# Fitting a helical minibinder to a bacterial glutathione peroxidase

This site on a glutathione peroxidase from Bacillales is built mostly of loops, where aromatic and aliphatic side chains lie among amides and lysines. A binder has to cover the nonpolar groups while offering partners to any polar groups it takes out of water.

Target sequence: MTTVYDFTVEKADGDKYSMDNYRGKPLVIVNTASKCGFTSQFKELQELYDEYKGKGLVILGFPSDNFNNQEFAEMGQTMAFCELNYGVTFPMFSKVNVKGNAIEPLFSYLTSQKKGMITEGIKWNFTKFVIDRDGNIVERFAPQTAPIKMKKVIECIVQ

Starting binder, 64 residues: SEYLIHKLYEELSESVYMNPDLSNAERIRMLEDYKEKYRNDPSLTKKETQDLVALIDEFAEDYR

Modelled complex:
């Protein structure tokens, strides 16, 4: 049946990229925004990436302007901002929709598999989905929840 | 109601999350004030109030 690996996403340079390339790897998928009040979370995400990438963890950042248009128009600006201000080295993808009729299929799938507390959909920037090595979405973390709070579940899935 | 949730996230991110001068106790007190504001807002339905209060409680968990 449908898995997280069945989706094709767009890399920041515009090239199509199959999620099947991440098969067997523990993943964190996060919708981001460069101009959001939560941007300090980029630093904590990078710290988790640095700590666990040797155990196979990959963090996949998907910028979106769906909440108050808090993302740059051009991906070059997004990439420069993330690198310059937070030293981001984990994969960042092309800007996507995370709500509405044009929602990115990957995010439509994620929210259908792991609902939020009040509504199924993404409620704000920096919603985090944790995926184990088998492609199961094991946890969803709310926008305000600091990335360091994911450490316990990451420890479990990197084994 | 999705609009109200998004507006609340915008407000809390600016006034509570981003504010480096607040202690966790002060953040919790501000969040309690927000809950009381919404509980006393006659323009909200009971469901809308419940959803906003639940969101604020979830937000506050990070400071306990």
């Amino acid at each position: 049946m449908t898995t997280v690996y069945d989706f094709t996403v767009e890399k920041a340079d515009g090239d199509k990229y199959s999620m099947d390339n991440y098969r067997g790897k523990p993943l964190v998928i996060v919708n981001t925004a460069s101009k959001c009040g939560f941007t300090s979370q980029f630093k904590e995400l990078q710290e988790l990436y640095d700590e666990y990438k040797g155990k196979g963890l990959v963090i996949l950042g998907f910028p979106s302007d769906n909440f108050n248009n808090q993302e740059f128009a051009e991906m070059g600006q997004t990439m420069a901002f993330c690198e310059l201000n937070y030293g981001v080295t984990f994969p960042m993808f092309s800007k996507v929709n995370v709500k509405g009729n044009a929602i990115e299929p990957l995010f439509s799938y994620l929210t259908s598999q792991k609902k939020g507390m009040i509504t199924e959909g993404i409620k704000w920037n920096f919603t985090k989905f944790v995926i184990d090595r088998d492609g199961n979405i094991v946890e969803r973390f709310a926008p305000q929840t600091a990335p360091i709070k994911m450490k316990k579940v990451i420890e479990c899935i990197v084994q | 109601s999705e609009y109200l949730i998004h507006k609340l996230y915008e407000e809390l991110s600016e006034s509570v999350y981003m504010n480096p001068d607040l202690s966790n106790a002060e953040r919790i007190r501000m969040l309690e004030d927000y809950k009381e504001k919404y509980r006393n807002d006659p323009s909200l339905t009971k469901k809308e109030t419940q959803d906003l209060v639940a969101l604020i409680d979830e937000f506050a968990e990070d400071y306990r």

Every structure here is computed, not measured, as is every verdict on whether an edit strengthens, weakens or maintains binding.

The binder's helix 1 faces target Phe38, Asn68 and Trp124, while its helix 3 runs past target Met117, Ile118, Gln144 and Lys149. Each round edits the incumbent, the best design so far.

## Round 1. Binder Tyr9

Changing tyrosine 9 to serine gives a far poorer predicted binder, and the starting design remains the incumbent. From helix 1, Tyr9 rests against target Phe38, Lys123, Trp124 and Pro143 and hydrogen-bonds to Gln144. The variant cannot be placed reliably, so its contacts are unknown. Serine keeps a hydroxyl, but probably lacks the bulk and reach to serve these partners.

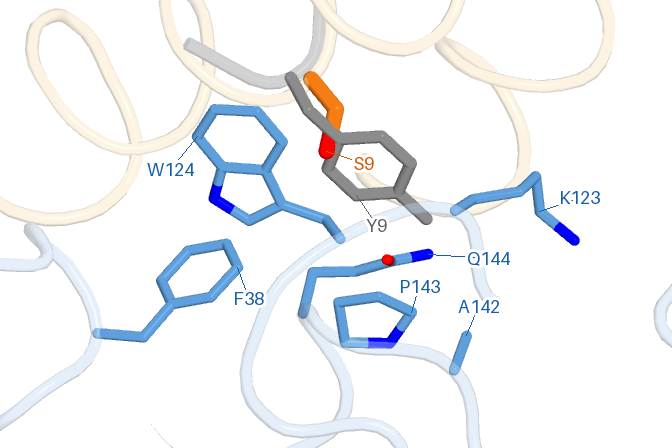
Tyrosine 9 to serine, overlaid on the earlier pose, with the old side chain gray, the new one orange, and target residues including Phe38, Trp124 and Gln144 blue. The close-ups each come from a single predicted structure, whose polar contacts are dashed; the text counts only contacts that most of the models share.

## Round 2. Binder Met18 and Asp62

With methionine 18 to glycine and aspartate 62 to glutamate, the design ranks better and becomes the incumbent. In helix 1, Met18 lies against target Gly37, which Gly18 only grazes. In helix 3, Asp62 touches target Thr145, hydrogen-bonds to its backbone and forms a salt bridge with Lys149. Glu62 still engages both, adding contact with target Gln144 and a backbone hydrogen bond with Lys149.

Binder Ser13 also gains packing against target Gly37, and binder Tyr17 against target Gln41. Glutamate's extra methylene may improve its reach, and glycine may let helix 1 settle closer, but neither edit can be credited alone.

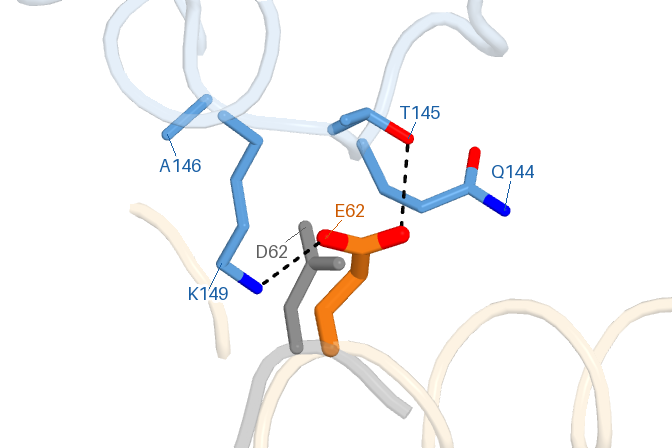
Aspartate 62 to glutamate, beside target Gln144, Thr145, Ala146 and Lys149.

## Round 3. Binder His6

Editing histidine 6 to asparagine leaves predicted affinity about the same, so the incumbent keeps histidine. His6, in helix 1, touches target Phe67, Lys99 and Trp124. Asn6 retains the two aromatic neighbours, while target Lys99 gains a salt bridge with binder Glu2. One interaction may be offsetting the other.

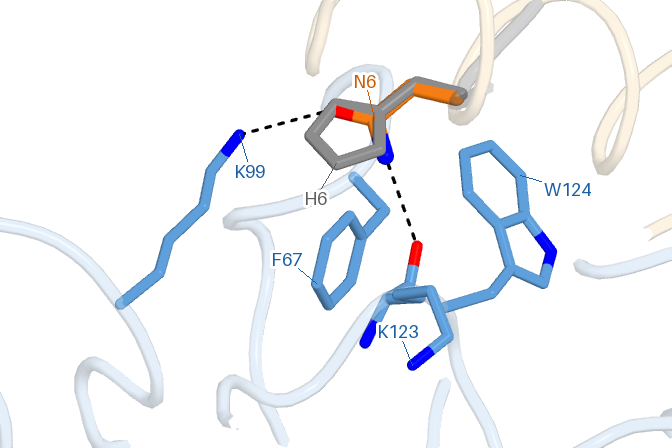
Histidine 6 to asparagine, with target Phe67, Lys99, Lys123 and Trp124.

## Round 4. Binder Tyr17

The edit of tyrosine 17 to phenylalanine ranks far worse and is dropped. Tyr17, in helix 1, contacts target Phe38 and Gln41 and hydrogen-bonds to the latter. Without the hydroxyl, the ring meets target Phe38 and Gln144 instead. Binder Ser13 and Phe59 both lose target Phe38, and binder Tyr9 loses its packing against target Gln144.

New contacts, from binder Leu55 to target Ile118 and a salt bridge from binder Glu58 to target Lys123, do not compensate. The hydroxyl may help set how the whole binder sits.

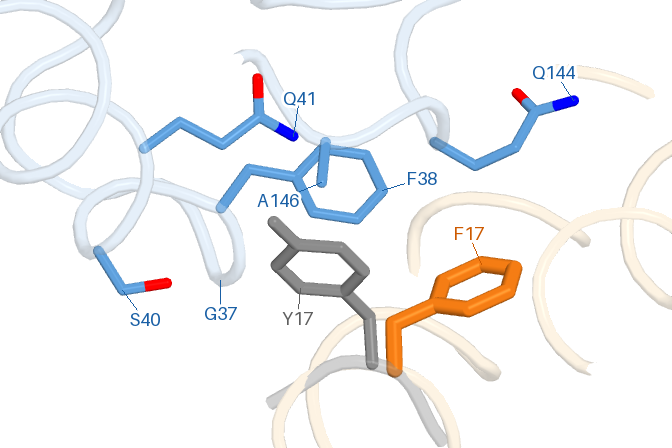
Tyrosine 17 to phenylalanine, near target Phe38, Ser40, Gln41 and Gln144.

## Round 5. Binder Tyr17

Taking tyrosine 17 to asparagine makes predicted affinity far lower, and the incumbent stands. No dependable bound arrangement emerges. An amide can form hydrogen bonds, but this one is probably too short to reach target Gln41, and it offers no ring to target Phe38.

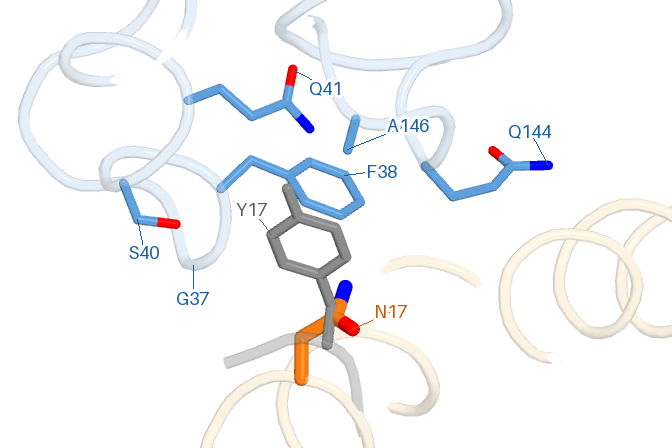
Tyrosine 17 to asparagine, overlaid on the earlier pose near target Gly37, Phe38 and Gln41.

## Round 6. Binder Leu55

Leucine 55 to asparagine yields a much poorer predicted binder, so leucine stays. Leu55, in helix 3, only brushes target Ile118 and Gln144. Asn55 makes a hydrogen bond to target Lys123, but two others disappear: binder Glu58 to target Gln144, and binder Glu62 to target Thr145. Leucine may matter mainly for positioning its helix, a job less suited to a polar residue with weak helical preference.

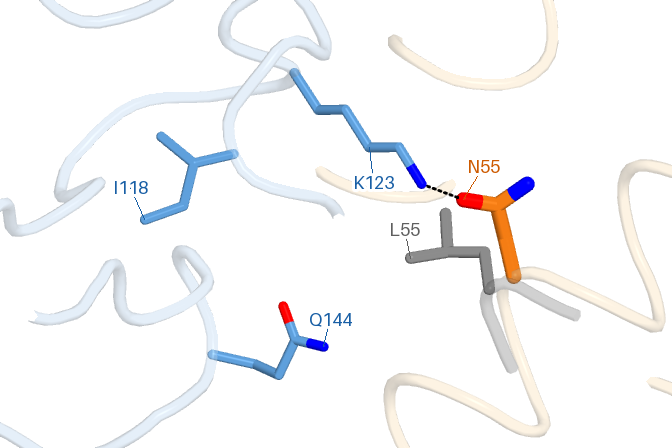
Leucine 55 to asparagine, with target Ile118, Lys123 and Gln144.

## Round 7. Binder Asp51

After the edit of aspartate 51 to methionine, the design ranks about level with the incumbent and does not replace it. Asp51, in helix 3, scarcely reaches target Ile118, whereas Met51 packs against it. The two nonpolar side chains are a reasonable match, but the contact may be too exposed to add much.

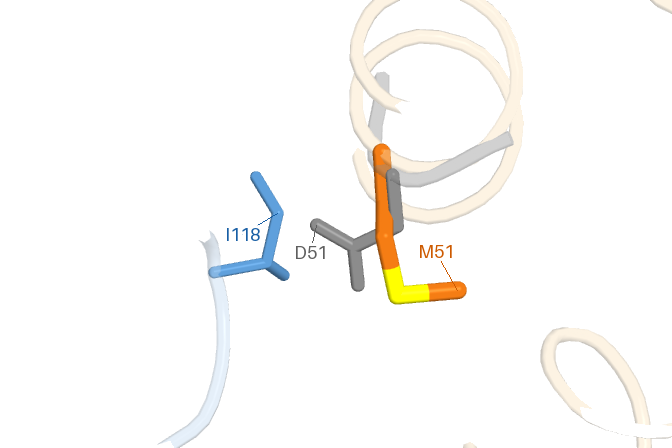
Aspartate 51 to methionine, next to target Ile118.

## Round 8. Binder Lys7

Changing lysine 7 to glutamine gives higher predicted affinity and a new incumbent. Lys7, in helix 1, has no lasting target partner, while Gln7 hydrogen-bonds to target Asn68. Amides can both donate and accept hydrogen bonds, which plausibly suits this polar loop.

Binder Glu10 also gains a hydrogen bond to target Gln70, and binder Glu2 a salt bridge to target Lys99. Binder Ile5, His6 and Tyr9 lose packing against target Lys123, Lys99 and Gln144, respectively. The polar gains appear to outweigh those losses.

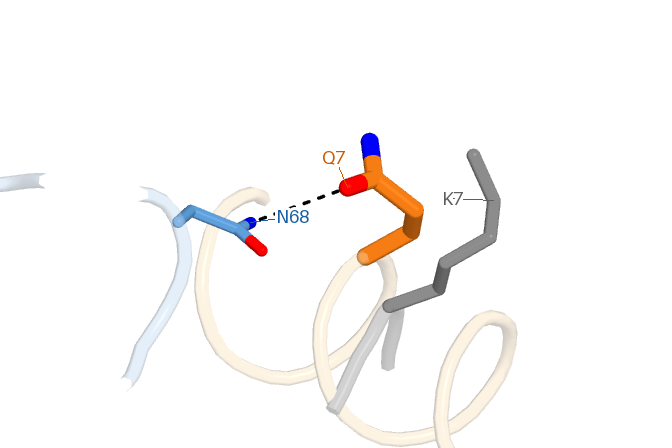
Lysine 7 to glutamine, beside target Asn68.

## Round 9. Binder Ala60

Alanine 60 to isoleucine makes a better predicted binder, and the edit is carried forward. Neither side chain at this helix 3 position holds a contact with the target, so the interface does not explain the gain. The larger residue might improve packing within the binder.

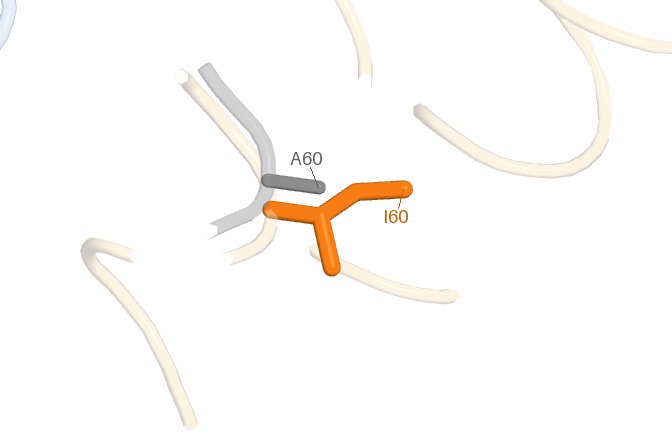
Alanine 60 to isoleucine, with no target residue near enough to draw.

## Round 10. Binder Glu62

With glutamate 62 to tyrosine, the design ranks far worse, and glutamate is retained. Glu62 contacts target Gln144 and Thr145, hydrogen-bonds with Thr145 and Lys149, and pairs with the lysine's charge. Tyr62 merely rests against target Ala146 and Lys149, and binder Tyr17 loses its own contact with Ala146. A neutral ring seems a poor substitute for the carboxylate's polar network.

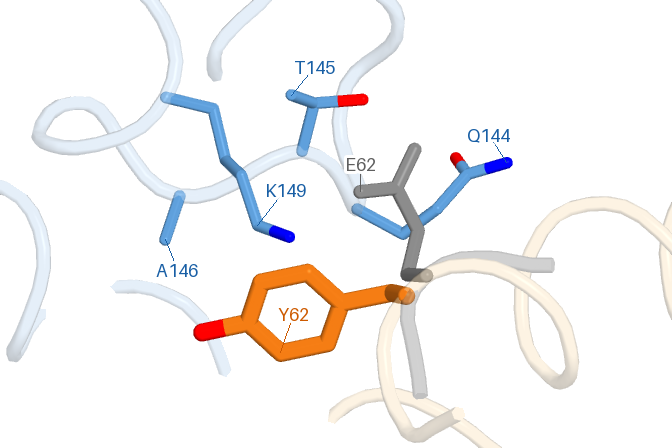
Glutamate 62 to tyrosine, with target Gln144, Thr145, Ala146 and Lys149.

## Round 11. Binder Tyr9

Editing tyrosine 9 to aspartate sharply lowers predicted affinity, leaving the incumbent in place. The variant has no trustworthy placement on the target. A short, charged side chain would probably be costly to bury among target Phe38, Trp124 and Pro143, and would leave much of the ring's space empty.

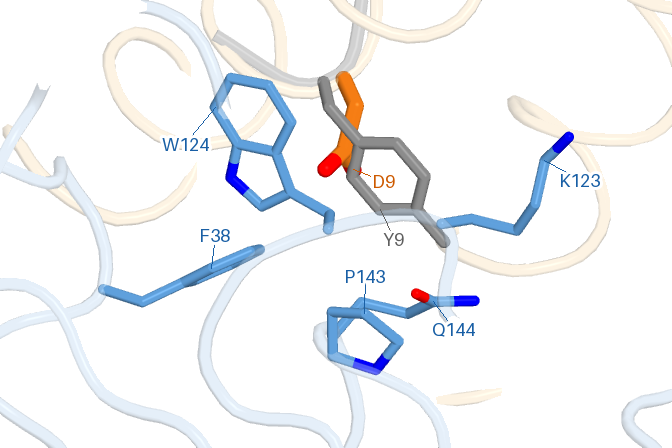
Tyrosine 9 to aspartate, overlaid on the earlier pose among target Phe38, Lys123, Trp124 and Pro143.

## Round 12. Binder Tyr9

Tyrosine 9 to isoleucine also ranks far worse and is set aside. Ile9 keeps contact with target Phe38, Lys123 and Trp124, but loses Pro143 and the hydrogen bond to Gln144. Binder His6 gains a hydrogen bond to the backbone of target Lys123, while binder Tyr17 loses target Ala146. Taken with serine and aspartate, this suggests that position 9 needs length, nonpolar surface and perhaps a polar tip together.

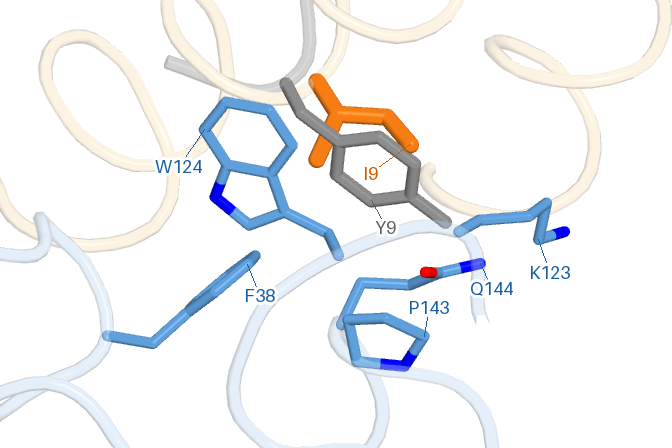
Tyrosine 9 to isoleucine, among target Phe38, Lys123, Trp124, Pro143 and Gln144.

## Round 13. Binder Tyr17

Changing tyrosine 17 to valine produces a far poorer predicted binder, which is not kept. In the incumbent, Tyr17 touches target Phe38, Gln41 and Ala146 and hydrogen-bonds to Gln41. Val17 reaches only Phe38. Binder His6 regains target Lys99, but binder Glu10 loses its hydrogen bond to target Gln70. A small nonpolar group apparently cannot span this patch.

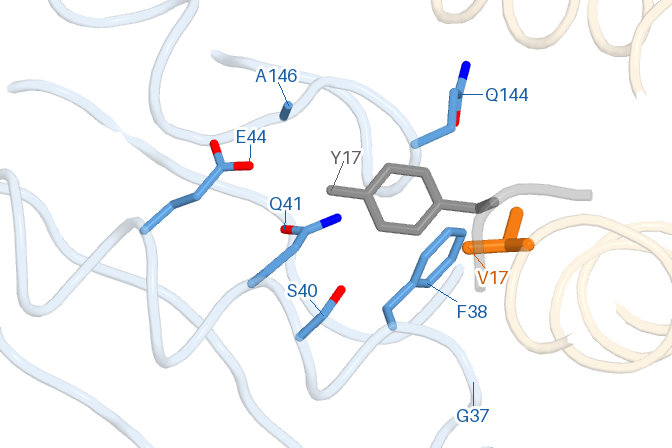
Tyrosine 17 to valine, near target Phe38, Gln41 and Ala146.

## Round 14. Binder Gln7 and Phe59

Combining glutamine 7 to arginine with phenylalanine 59 to leucine leaves predicted affinity far lower, and neither edit is adopted. Gln7 hydrogen-bonds to target Asn68, while Phe59, in helix 3, lies against target Phe38 and Gln144. The variant's bound position is too uncertain to read contacts from. Disrupted amide pairing, lost aromatic packing or both could be responsible.

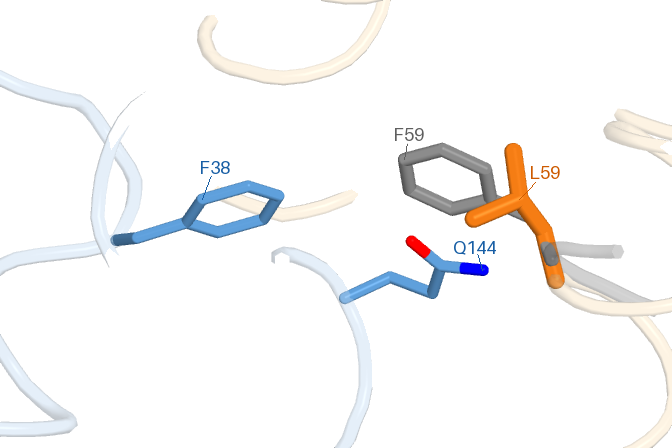
Phenylalanine 59 to leucine, beside target Phe38 and Gln144.

## Round 15. Binder Tyr17

Tyrosine 17 to phenylalanine, now made in a binder carrying Gln7 and Ile60, again ranks far worse, so tyrosine stays. The ring keeps target Phe38 but exchanges Gln41 and Ala146 for Gln144. Binder Leu55 gains target Ile118, while binder Tyr9, Phe59 and Glu62 lose packing against target Lys123, Phe38 and Gln144, respectively. The same result in two backgrounds strengthens the inference that the hydroxyl's bond to target Gln41 helps align the interface.

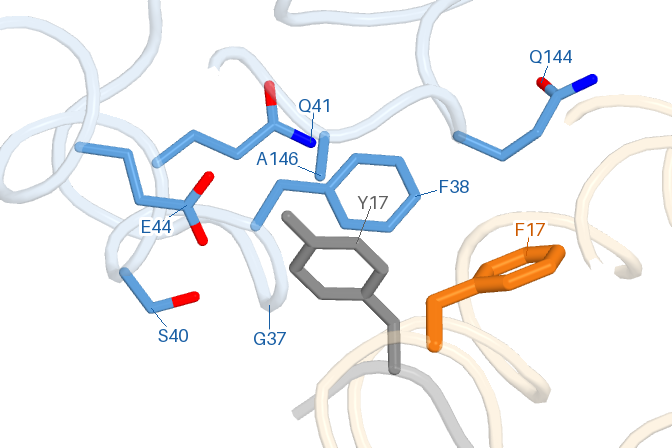
Tyrosine 17 to phenylalanine, with target Phe38, Gln41, Gln144 and Ala146.

## Round 16. Binder Glu58

The edit of glutamate 58 to tyrosine gives a much poorer predicted binder, and the incumbent holds. Both side chains reach from helix 3 to target Met117, but only glutamate hydrogen-bonds to target Gln144. Binder Ile5, His6 and Tyr9 recover the packing lost in round 8, while binder Tyr17 loses target Ala146. The added packing evidently falls short, perhaps because the hydrogen bond helps anchor helix 3.

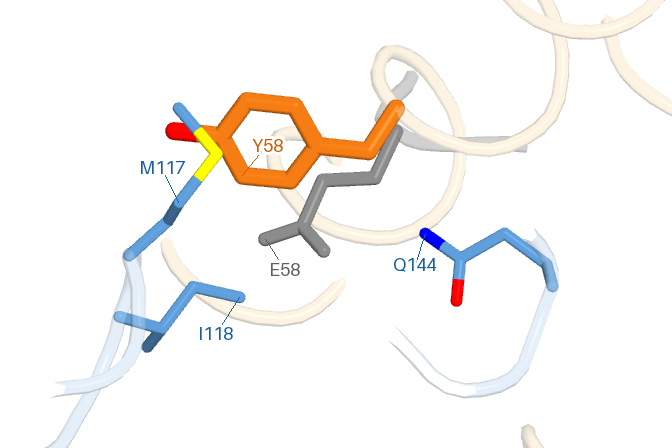
Glutamate 58 to tyrosine, near target Met117, Ile118 and Gln144.

## Round 17. Binder Gly18

With glycine 18 to tyrosine, predicted affinity is lower, and glycine is kept. Either residue makes only glancing contact with target Gly37, so the ring finds no new partner. Neighbouring binder Tyr17 loses target Ala146, suggesting that bulk here may disturb the seating of helix 1.

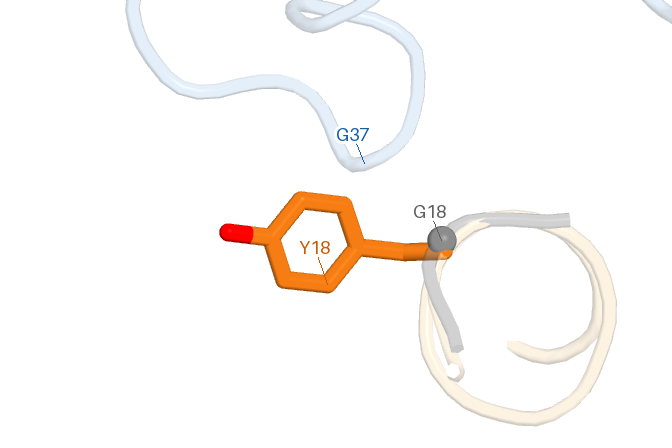
Glycine 18 to tyrosine, next to target Gly37.

## Round 18. Binder Glu58 and Glu62

Together, glutamate 58 to tyrosine and glutamate 62 to tryptophan rank far worse, and both are discarded. No reliable complex is predicted. The edits remove two acidic residues that make polar contacts with target Gln144, Thr145 and Lys149. Since Tyr58 is already very unfavourable alone, tryptophan's share of the loss cannot be separated.

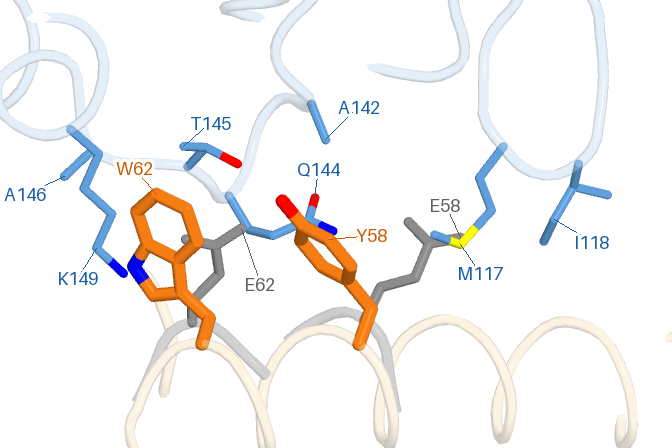
Glutamate 58 to tyrosine and glutamate 62 to tryptophan, overlaid on the earlier pose near target Met117, Gln144, Thr145 and Lys149.

## Round 19. Binder Ser13

Serine 13 to tyrosine gives far lower predicted affinity, and the incumbent is unchanged. Ser13 sits between Tyr9 and Tyr17 on one face of the binder's helix 1, close against target Gly37 and Phe38. The variant cannot be positioned with confidence. A large ring probably has no room where the helix passes so near the loop.

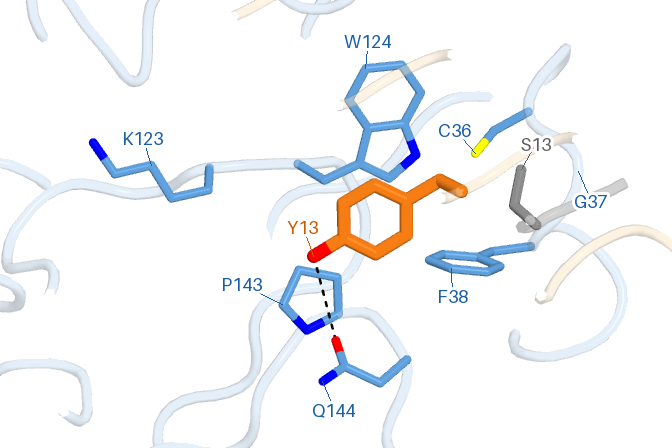
Serine 13 to tyrosine, with target Cys36, Gly37, Phe38 and Trp124.

## What this target wants from a binder

The best design overall is the incumbent from round 9. It carries lysine 7 to glutamine, methionine 18 to glycine, alanine 60 to isoleucine and aspartate 62 to glutamate. It ranks far better than the start, and its interface is predicted with confidence.

Final sequence: SEYLIHQLYEELSESVYGNPDLSNAERIRMLEDYKEKYRNDPSLTKKETQDLVALIDEFIEEYR

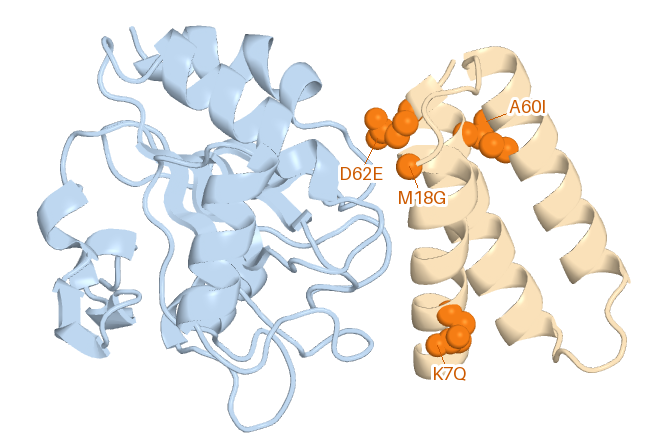
The whole final complex, with the target pale blue, the binder pale orange and the side chains that differ from the start as orange spheres.

On the binder's helix 1, the predictions favour two tyrosines with a small residue between them. Tyr9 fills the space among target Phe38, Lys123, Trp124 and Pro143 and bonds to Gln144. Binder Tyr17 covers target Phe38 and appears to need its hydroxyl for target Gln41, while binder Ser13 fits close to the loop. Binder Gln7 and Glu10 supply polar partners for target Asn68, with Glu10 also reaching target Gln70.

On helix 3, they favour glutamates at 58 and 62, facing target Gln144, Thr145 and Lys149. Binder Phe59 adds packing against target Phe38, though it is never edited alone. Nonpolar Leu55 and Ile60 in the binder are preferred despite little or no target contact, whereas positions 6 and 51 each tolerate the one alternative tried.

The predictions argue against shrinking either tyrosine, placing a large ring at binder position 13 or 18, putting asparagine at 55, or trading the glutamates at 58 and 62 for aromatics. They favour packing around target Phe38, held in register by hydrogen bonds on either side.